Interviewer: Which surface of the target does this nanobody cover?

Designer: It covers a beta strand and the neighbouring helices of an ABM domain-containing protein from Marispirochaeta aestuarii. All structures and binding changes here are computed predictions, unconfirmed by measurement.

Interviewer: The target sequence is: MIELQIFLEVLPGKEEKLKITFRDIFVPAVSIQQGFISVHLLKYGNAMRCYQIQLRFETEQMRLAWVASDEHQDSFPRLAELCSSVSWQGFELVN

The starting nanobody is: EVQLVESGGGLVQPGGSLRLSCAASGRTFSINYMAWFRQAPGQEREFVAGINSEMNFILYADSVRGRFTNSRDNSKNTLYLQMNSLRAEDTAVYYCAAYRRSNTVKLRDPGAFDYWGQGTLVTVSS

Structure prediction before any mutation:
């Protein structure tokens, strides 16, 4: 089981659109993928316009298939275009 | 070291099309985000379009969305910008820029880019 954490620094005035885009476009796109486990959007308590997506897949190979999919290309750019900065880090769950 | 060379600029009438190319050479495995910027006389460099190969996404400035198409051919290490429905306001020097491979990308900030081409002039005039 793997987790990808995607940090999003959102452009001024775009936070509501980011939340709607996550719920209505990103979640439906990723939730149908093979190996999908969970996805959540978190807001940082101590930083303005900073959010994190926590995404879990059964395997790294299945996550990479998601990244290569049409559903990813039709959804993730919609989030990224609302941001000034994007960063990401992958984790293997050891519990 | 990465080197970027733009080509395909020229004079075109309003409503016309041009295709820009940016050939990357050198340590191209060391870059994962490439972008087009443009600069009109007396203006700051403006983000046009970007593409990240690791997270597989393409971004556009609002002013060009639907008219320009950004793409990358990884086998040739070449970034393309297809510009359709050109307008006088698109007249500028167009620059290709690239990021050193990183898990963090400042998507639109020209000051964050490590590598720049010399630019190619696009003139849209009747």
């Amino acid at each position: 089981m793997i987790e990808l954490q995607i940090f999003l620094e959102v452009l001024p005035g775009k936070e509501e659109k980011l939340k709607i885009t996550f719920r209505d476009i990103f979640v439906p796109a990723v939730s149908i993928q093979q190996g999908f486990i969970s996805v959540h959007l978190l807001k940082y308590g101590n930083a303005m316009r900073c959010y994190q997506i926590q995404l879990r897949f059964e395997t790294e190979q299945m996550r990479l298939a998601w990244v290569a999919s049409d559903e990813h290309q039709d959804s993730f750019p919609r989030l990224a275009e609302l941001c000034s900065s994007v960063s990401w880090q992958g984790f293997e769950l050891v519990n | 070291e990465v080197q970027l060379v733009e080509s395909g600029g020229g004079l075109v009438q309003p409503g016309g099309s041009l295709r820009l190319s940016c050939a990357a050479s050198g340590r191209t495995f060391s870059i994962n985000y490439m972008a087009w910027f443009r600069q009109a006389p007396g203006q700051e460099r403006e983000f046009v379009a970007g593409i990240n190969s690791e997270m597989n996404f393409i971004l556009y400035a609002d002013s060009v969305r639907g008219r320009f198409t950004n793409s990358r051919d990884n086998s040739k290490n070449t970034l393309y910008l297809q510009m359709n429905s050109l307008r006088a306001e698109d007249t500028a020097v167009y620059y290709c820029a690239a990021y050193r491979r990183s898990n963090t990308v400042k998507l639109r900030d020209p000051g964050a880019f490590d590598y720049w081409g010399q630019g190619t002039l696009v003139t849209v005039s009747s």

How do they meet?

Designer: CDR3 runs along target strand residues S84 to W88, while CDR2 lies against the helices and reaches target W88. Numbering is sequential along each chain, not an antibody scheme. Each round alters the best binder so far, the parent sequence.

Interviewer: What does N56->D/N103->P/V105->I do?

Designer: Binder N56 hydrogen-bonds to the backbone of target V67, N103 to that of target W88, and V105 bonds to target S85 and V86 while touching W88. Predicted affinity decreases. The new D56 and P103 only graze the target, though I105 keeps the V86 bond. Proline lacks a backbone NH, which may weaken strand pairing, but no substitution is isolated.

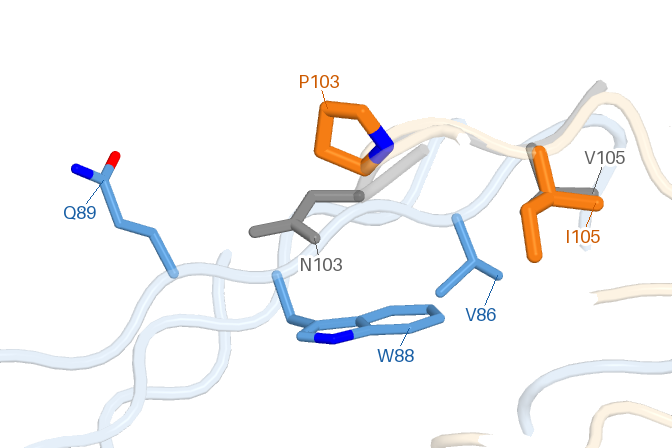
V105->I and N103->P near target V86, W88 and Q89, with old side chains gray, new ones orange and target residues blue. In every panel, a dashed line is a polar contact in that particular model; the discussion ignores those that don't recur across predictions.

Interviewer: And F57->Y/N103->P/L107->Y?

Designer: Besides N103's bonds, this involves F57, resting on target F76 and P77, and L107, against target C83, S84 and V86. Predicted binding is greatly reduced, with no reliable pose. The tyrosines may crowd snug sites, though proline could contribute.

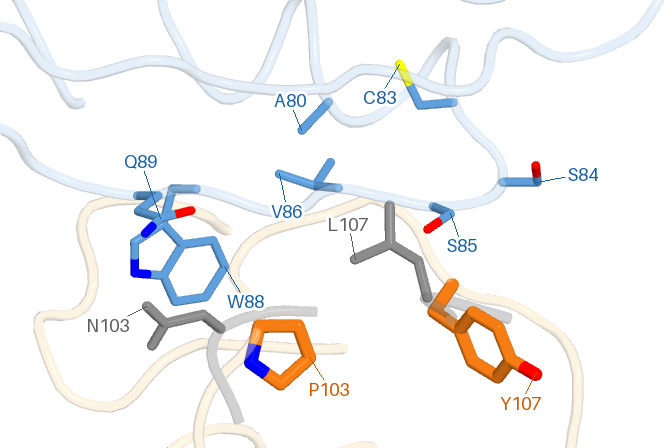
L107->Y and N103->P, overlaid on the parent pose, near target C83, S84, V86 and W88.

Interviewer: How about N56->K/F57->L/N103->R?

Designer: The original residues contact target V67, F76, P77 and W88. The variant scores far below the parent sequence and cannot be placed with confidence. Two long, charged side chains may fit poorly where short amides sat.

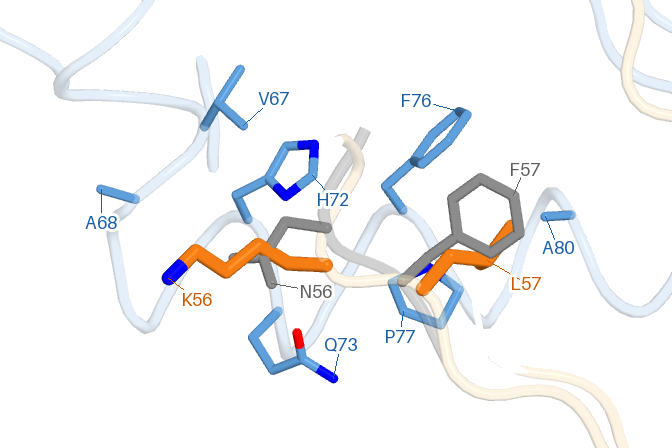
N56->K and F57->L beside target V67, Q73, F76 and P77.

Interviewer: What happens with N103->F alone?

Designer: N103 both bonds to and leans on target W88. The substitution is predicted to impair binding, and the pose becomes uncertain. A bulky ring probably cannot stand in for a small hydrogen-bonding amide.

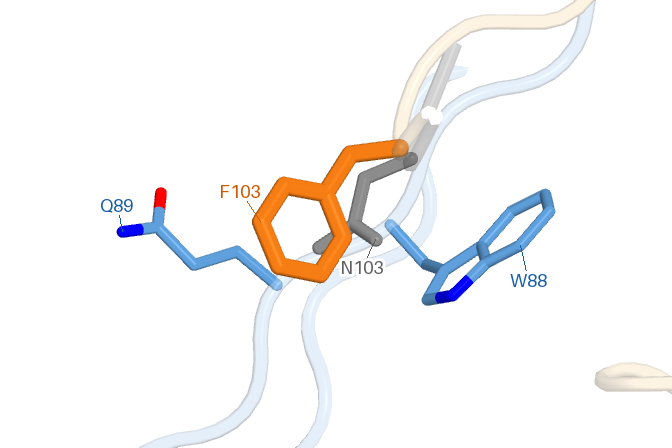
N103->F beside target W88 and Q89.

Interviewer: And L107->R alone?

Designer: L107 nestles against target C83, S84 and V86, pairing its backbone with S84. Predicted affinity decreases sharply, leaving no dependable pose. This spot likely suits a compact hydrophobic side chain better than a long, charged one.

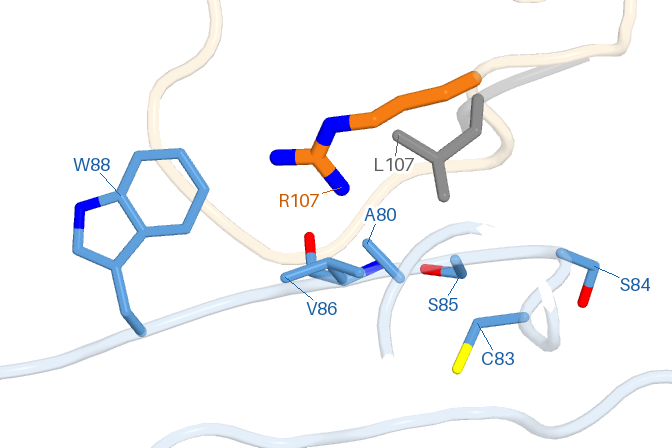
L107->R, overlaid on the parent pose, near target C83, S84 and V86.

Interviewer: What about E54->Y/F57->L/L59->K?

Designer: E54 hydrogen-bonds to target W88, F57 covers target F76 and P77, and L59 meets target A80 and E81. The combination is expected to reduce affinity greatly. Without a trustworthy pose, disrupted packing along the helix is only a guess.

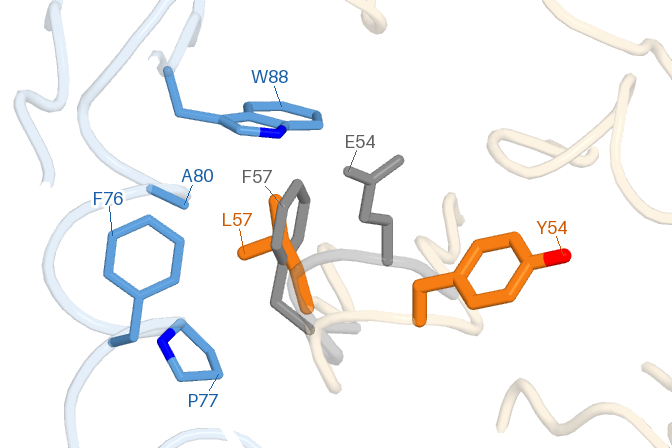
E54->Y and F57->L, overlaid on the parent pose, near target F76, P77 and W88.

Interviewer: How does I58->A/S102->D/T104->H fare?

Designer: I58 brushes target P77, S102 brushes target W88, and T104 rests on target S87. Predicted binding is improved, making this the parent sequence. The replacements make much the same contacts, while binder F57 gains target A80 and binder K106 loses its salt bridge to target E9. These contacts do not clearly explain the gain.

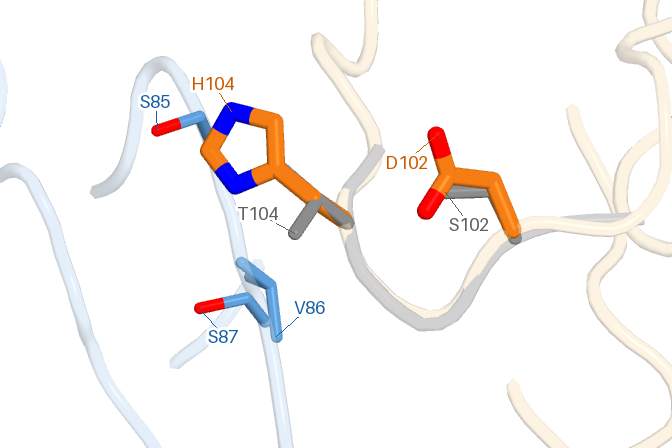
T104->H and S102->D near target S85, V86 and S87.

Interviewer: And N52->H?

Designer: N52 only skims target W88. Predicted binding is essentially unchanged, so the parent sequence stays. H52 settles against W88, but binder E54 loses its hold there and binder M55 loses target I6. Gains and losses may cancel.

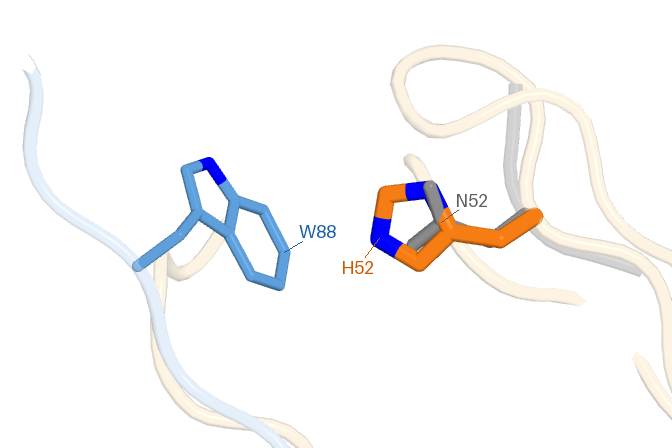
N52->H beside target W88.

Interviewer: What does H104->R/K106->Y do?

Designer: H104 sits on target S87, while K106 hardly reaches target S84 and S85. Predicted affinity increases, and both substitutions carry forward. R104 lies against target F7 and S87, hydrogen-bonds to S85 and forms a salt bridge with E9, while binder Y106 covers target S85. Binder N52 now meets target W88, and N103 trades its W88 contacts for a bond to target S87. Arginine's reach and charge plausibly help, but tyrosine may share the credit.

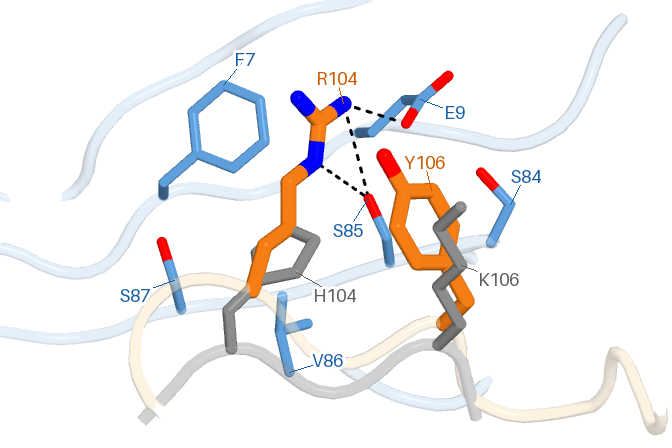
H104->R and K106->Y near target F7, E9, S85 and S87.

Interviewer: How about N56->S?

Designer: In this parent sequence, N56 bonds to the target's V67 backbone and also bonds to and rests on Q73. Serine is predicted to impair binding severely, with no clear pose. It may be too short to bridge both partners.

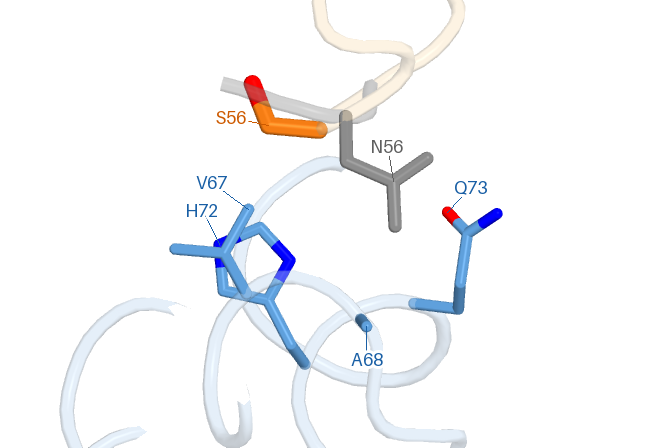
N56->S, overlaid on the parent pose, near target V67 and Q73.

Interviewer: And N56->V?

Designer: This replaces the same bridge between target V67 and Q73, and scores far below the parent sequence. V56 touches V67 and bonds through its backbone to target H72, while binder E54 stops packing against target W88. Valine's side chain cannot hydrogen-bond, again suggesting that the amide matters.

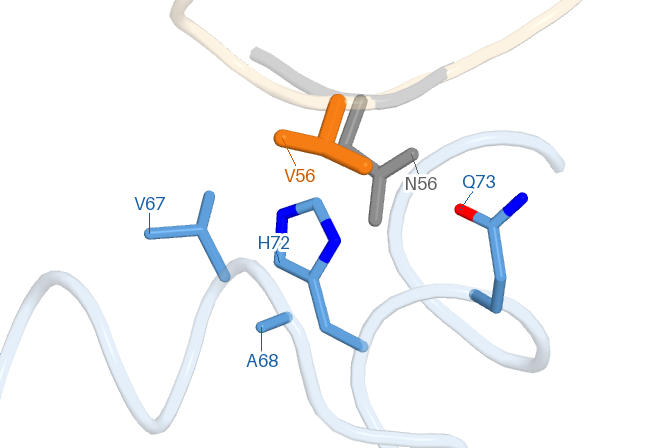
N56->V beside target V67, H72 and Q73.

Interviewer: What about N56->D/V105->P/L107->F?

Designer: Alongside N56's bridge, V105 and L107 pair their backbones with target V86 and S84. Predicted affinity decreases steeply, and no convincing pose emerges. Proline could interrupt the pairing and aspartate lacks asparagine's side-chain donor, but the effects cannot be separated.

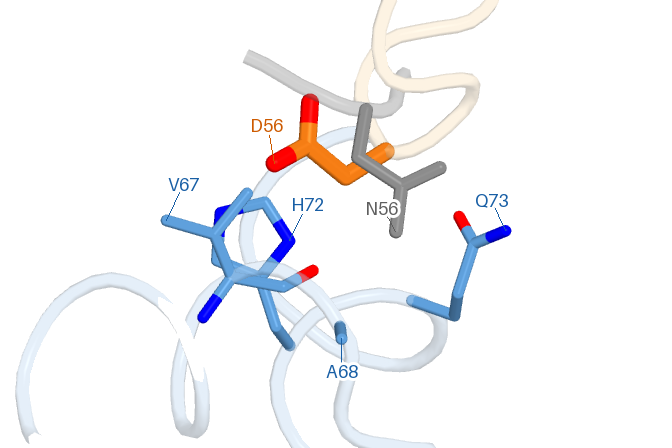
N56->D, overlaid on the parent pose, near target V67 and Q73.

Interviewer: How does N56->L/R104->K/Y106->S fare?

Designer: N56 holds target V67 and Q73, R104 spans target F7, E9, S85 and S87, and Y106 covers target S85. Predicted binding is greatly reduced, with the placement unresolved. Losing the amide could suffice, so this says little about lysine or serine.

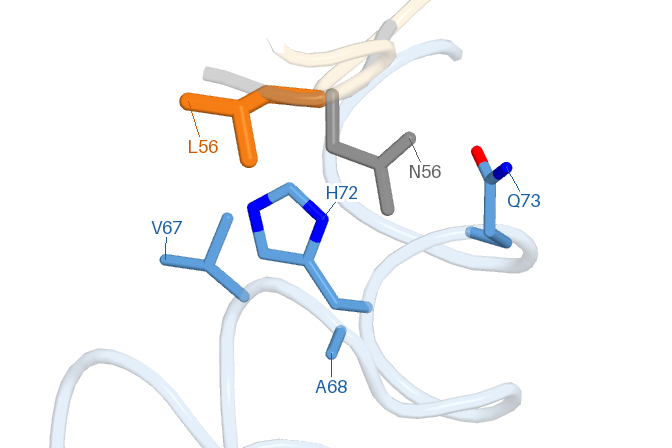
N56->L, overlaid on the parent pose, near target V67 and Q73.

Interviewer: And N56->D/V105->F?

Designer: N56 links target V67 and Q73, and V105 pairs with target V86. The change is expected to reduce affinity markedly, and the pose is unreliable. Aspartate probably suits a backbone carbonyl poorly, and phenylalanine may crowd the strand.

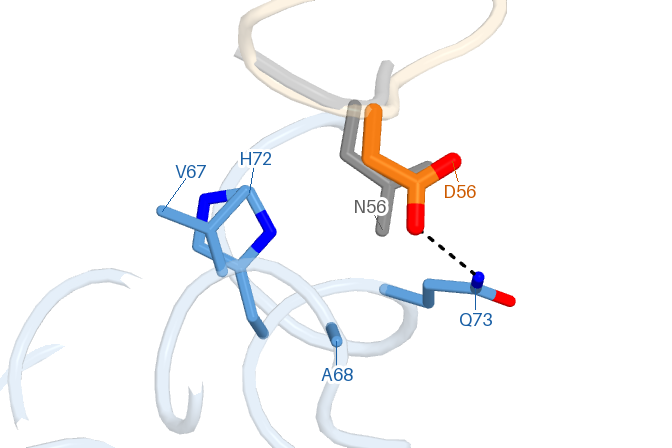
N56->D beside target V67, A68, H72 and Q73.

Interviewer: What happens with Y99->Q?

Designer: Y99 has no steady target contact. The substitution is predicted to improve binding and joins the parent sequence. Q99 makes no lasting contact either, but binder V105 regains packing against target W88, and R104 swaps its hydrogen bond to target S85 for packing. An indirect effect on CDR3's shape is possible, though the contacts do not establish it.

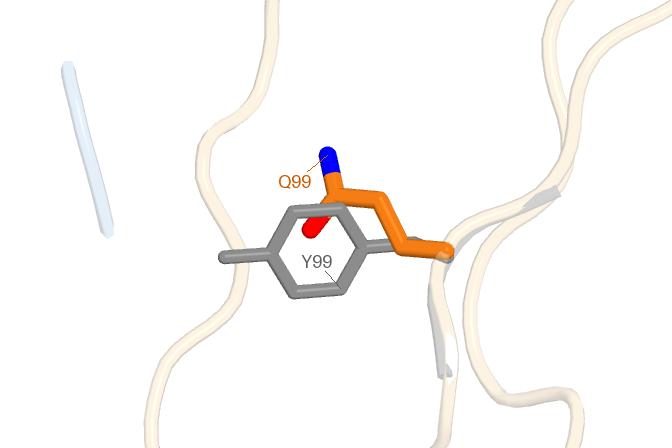
Y99->Q, with no target residue close enough to draw.

Interviewer: How about A58->L/Y106->V?

Designer: A58 lightly touches target P77, and Y106 lies on target S85. The variant scores below the parent sequence. L58 and V106 make only glancing contacts. Despite new hydrogen bonds elsewhere, binder F57 loses target P77 and N103 loses its bond to target S87. Valine may cover too little, or leucine may nudge CDR2.

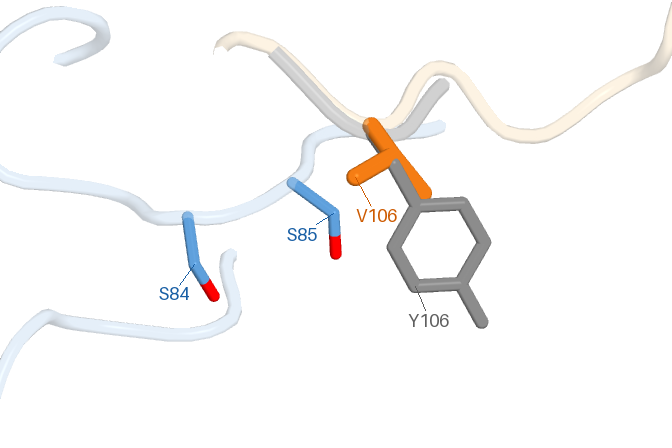
Y106->V beside target S84 and S85.

Interviewer: And F57->Y/L59->W?

Designer: F57 fits against target F76, P77 and A80, and L59 against target A80 and E81. Predicted affinity decreases greatly, and no pose is well supported. Both replacements are larger, so crowding against the helix is plausible.

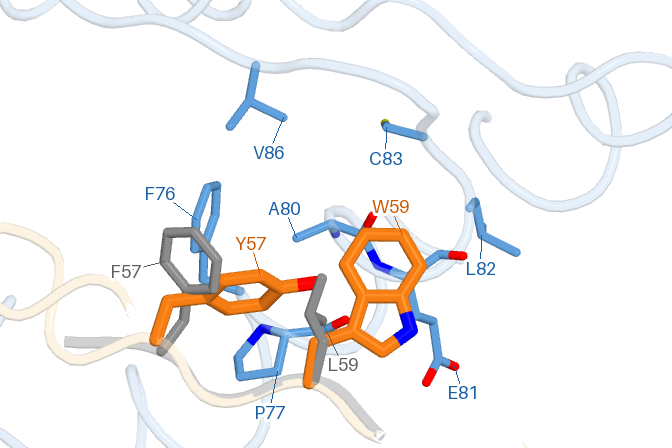
F57->Y and L59->W, overlaid on the parent pose, near target F76, P77, A80 and E81.

Interviewer: Which design comes out best?

Designer: The one carrying I58->A/Y99->Q/S102->D/T104->R/K106->Y. Its predicted binding is far better than the start's, and its interface is confidently modelled.

Its sequence is: EVQLVESGGGLVQPGGSLRLSCAASGRTFSINYMAWFRQAPGQEREFVAGINSEMNFALYADSVRGRFTNSRDNSKNTLYLQMNSLRAEDTAVYYCAAQRRDNRVYLRDPGAFDYWGQGTLVTVSS

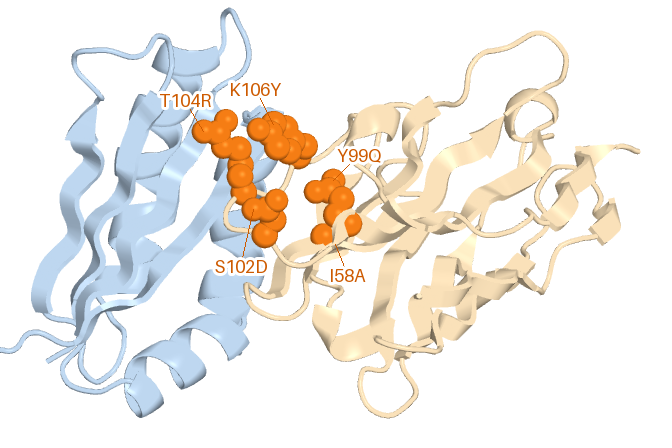
The whole final complex, with the target pale blue, the binder pale orange and side chains that differ from the start as orange spheres.

Interviewer: So what does this target want from a binder?

Designer: Along the helices, the predictions favor asparagine at binder position 56, bonding to the target's V67 backbone. They also favor keeping hydrophobic F57 and L59 over target F76, P77, A80 and E81, although neither is varied alone. Binder E54 and M55 cover target W88, and binder R65 forms a salt bridge with target E81.

Along the strand, they favor a small polar N103, backbone pairing through V105 and L107, and leucine's compact hydrophobic side chain at 107. As a pair, binder R104 and Y106 are favored too, offering a long, positive side chain to target E9 and a ring to target S85.

The predictions disfavor replacing N56, putting phenylalanine at 103 or putting arginine at 107. Less certainly, since the evidence comes from combinations, they disfavor proline at 103 or 105 and extra bulk at 57, 59, 105 or 107. The predicted gains come from keeping those anchors and changing residues around them.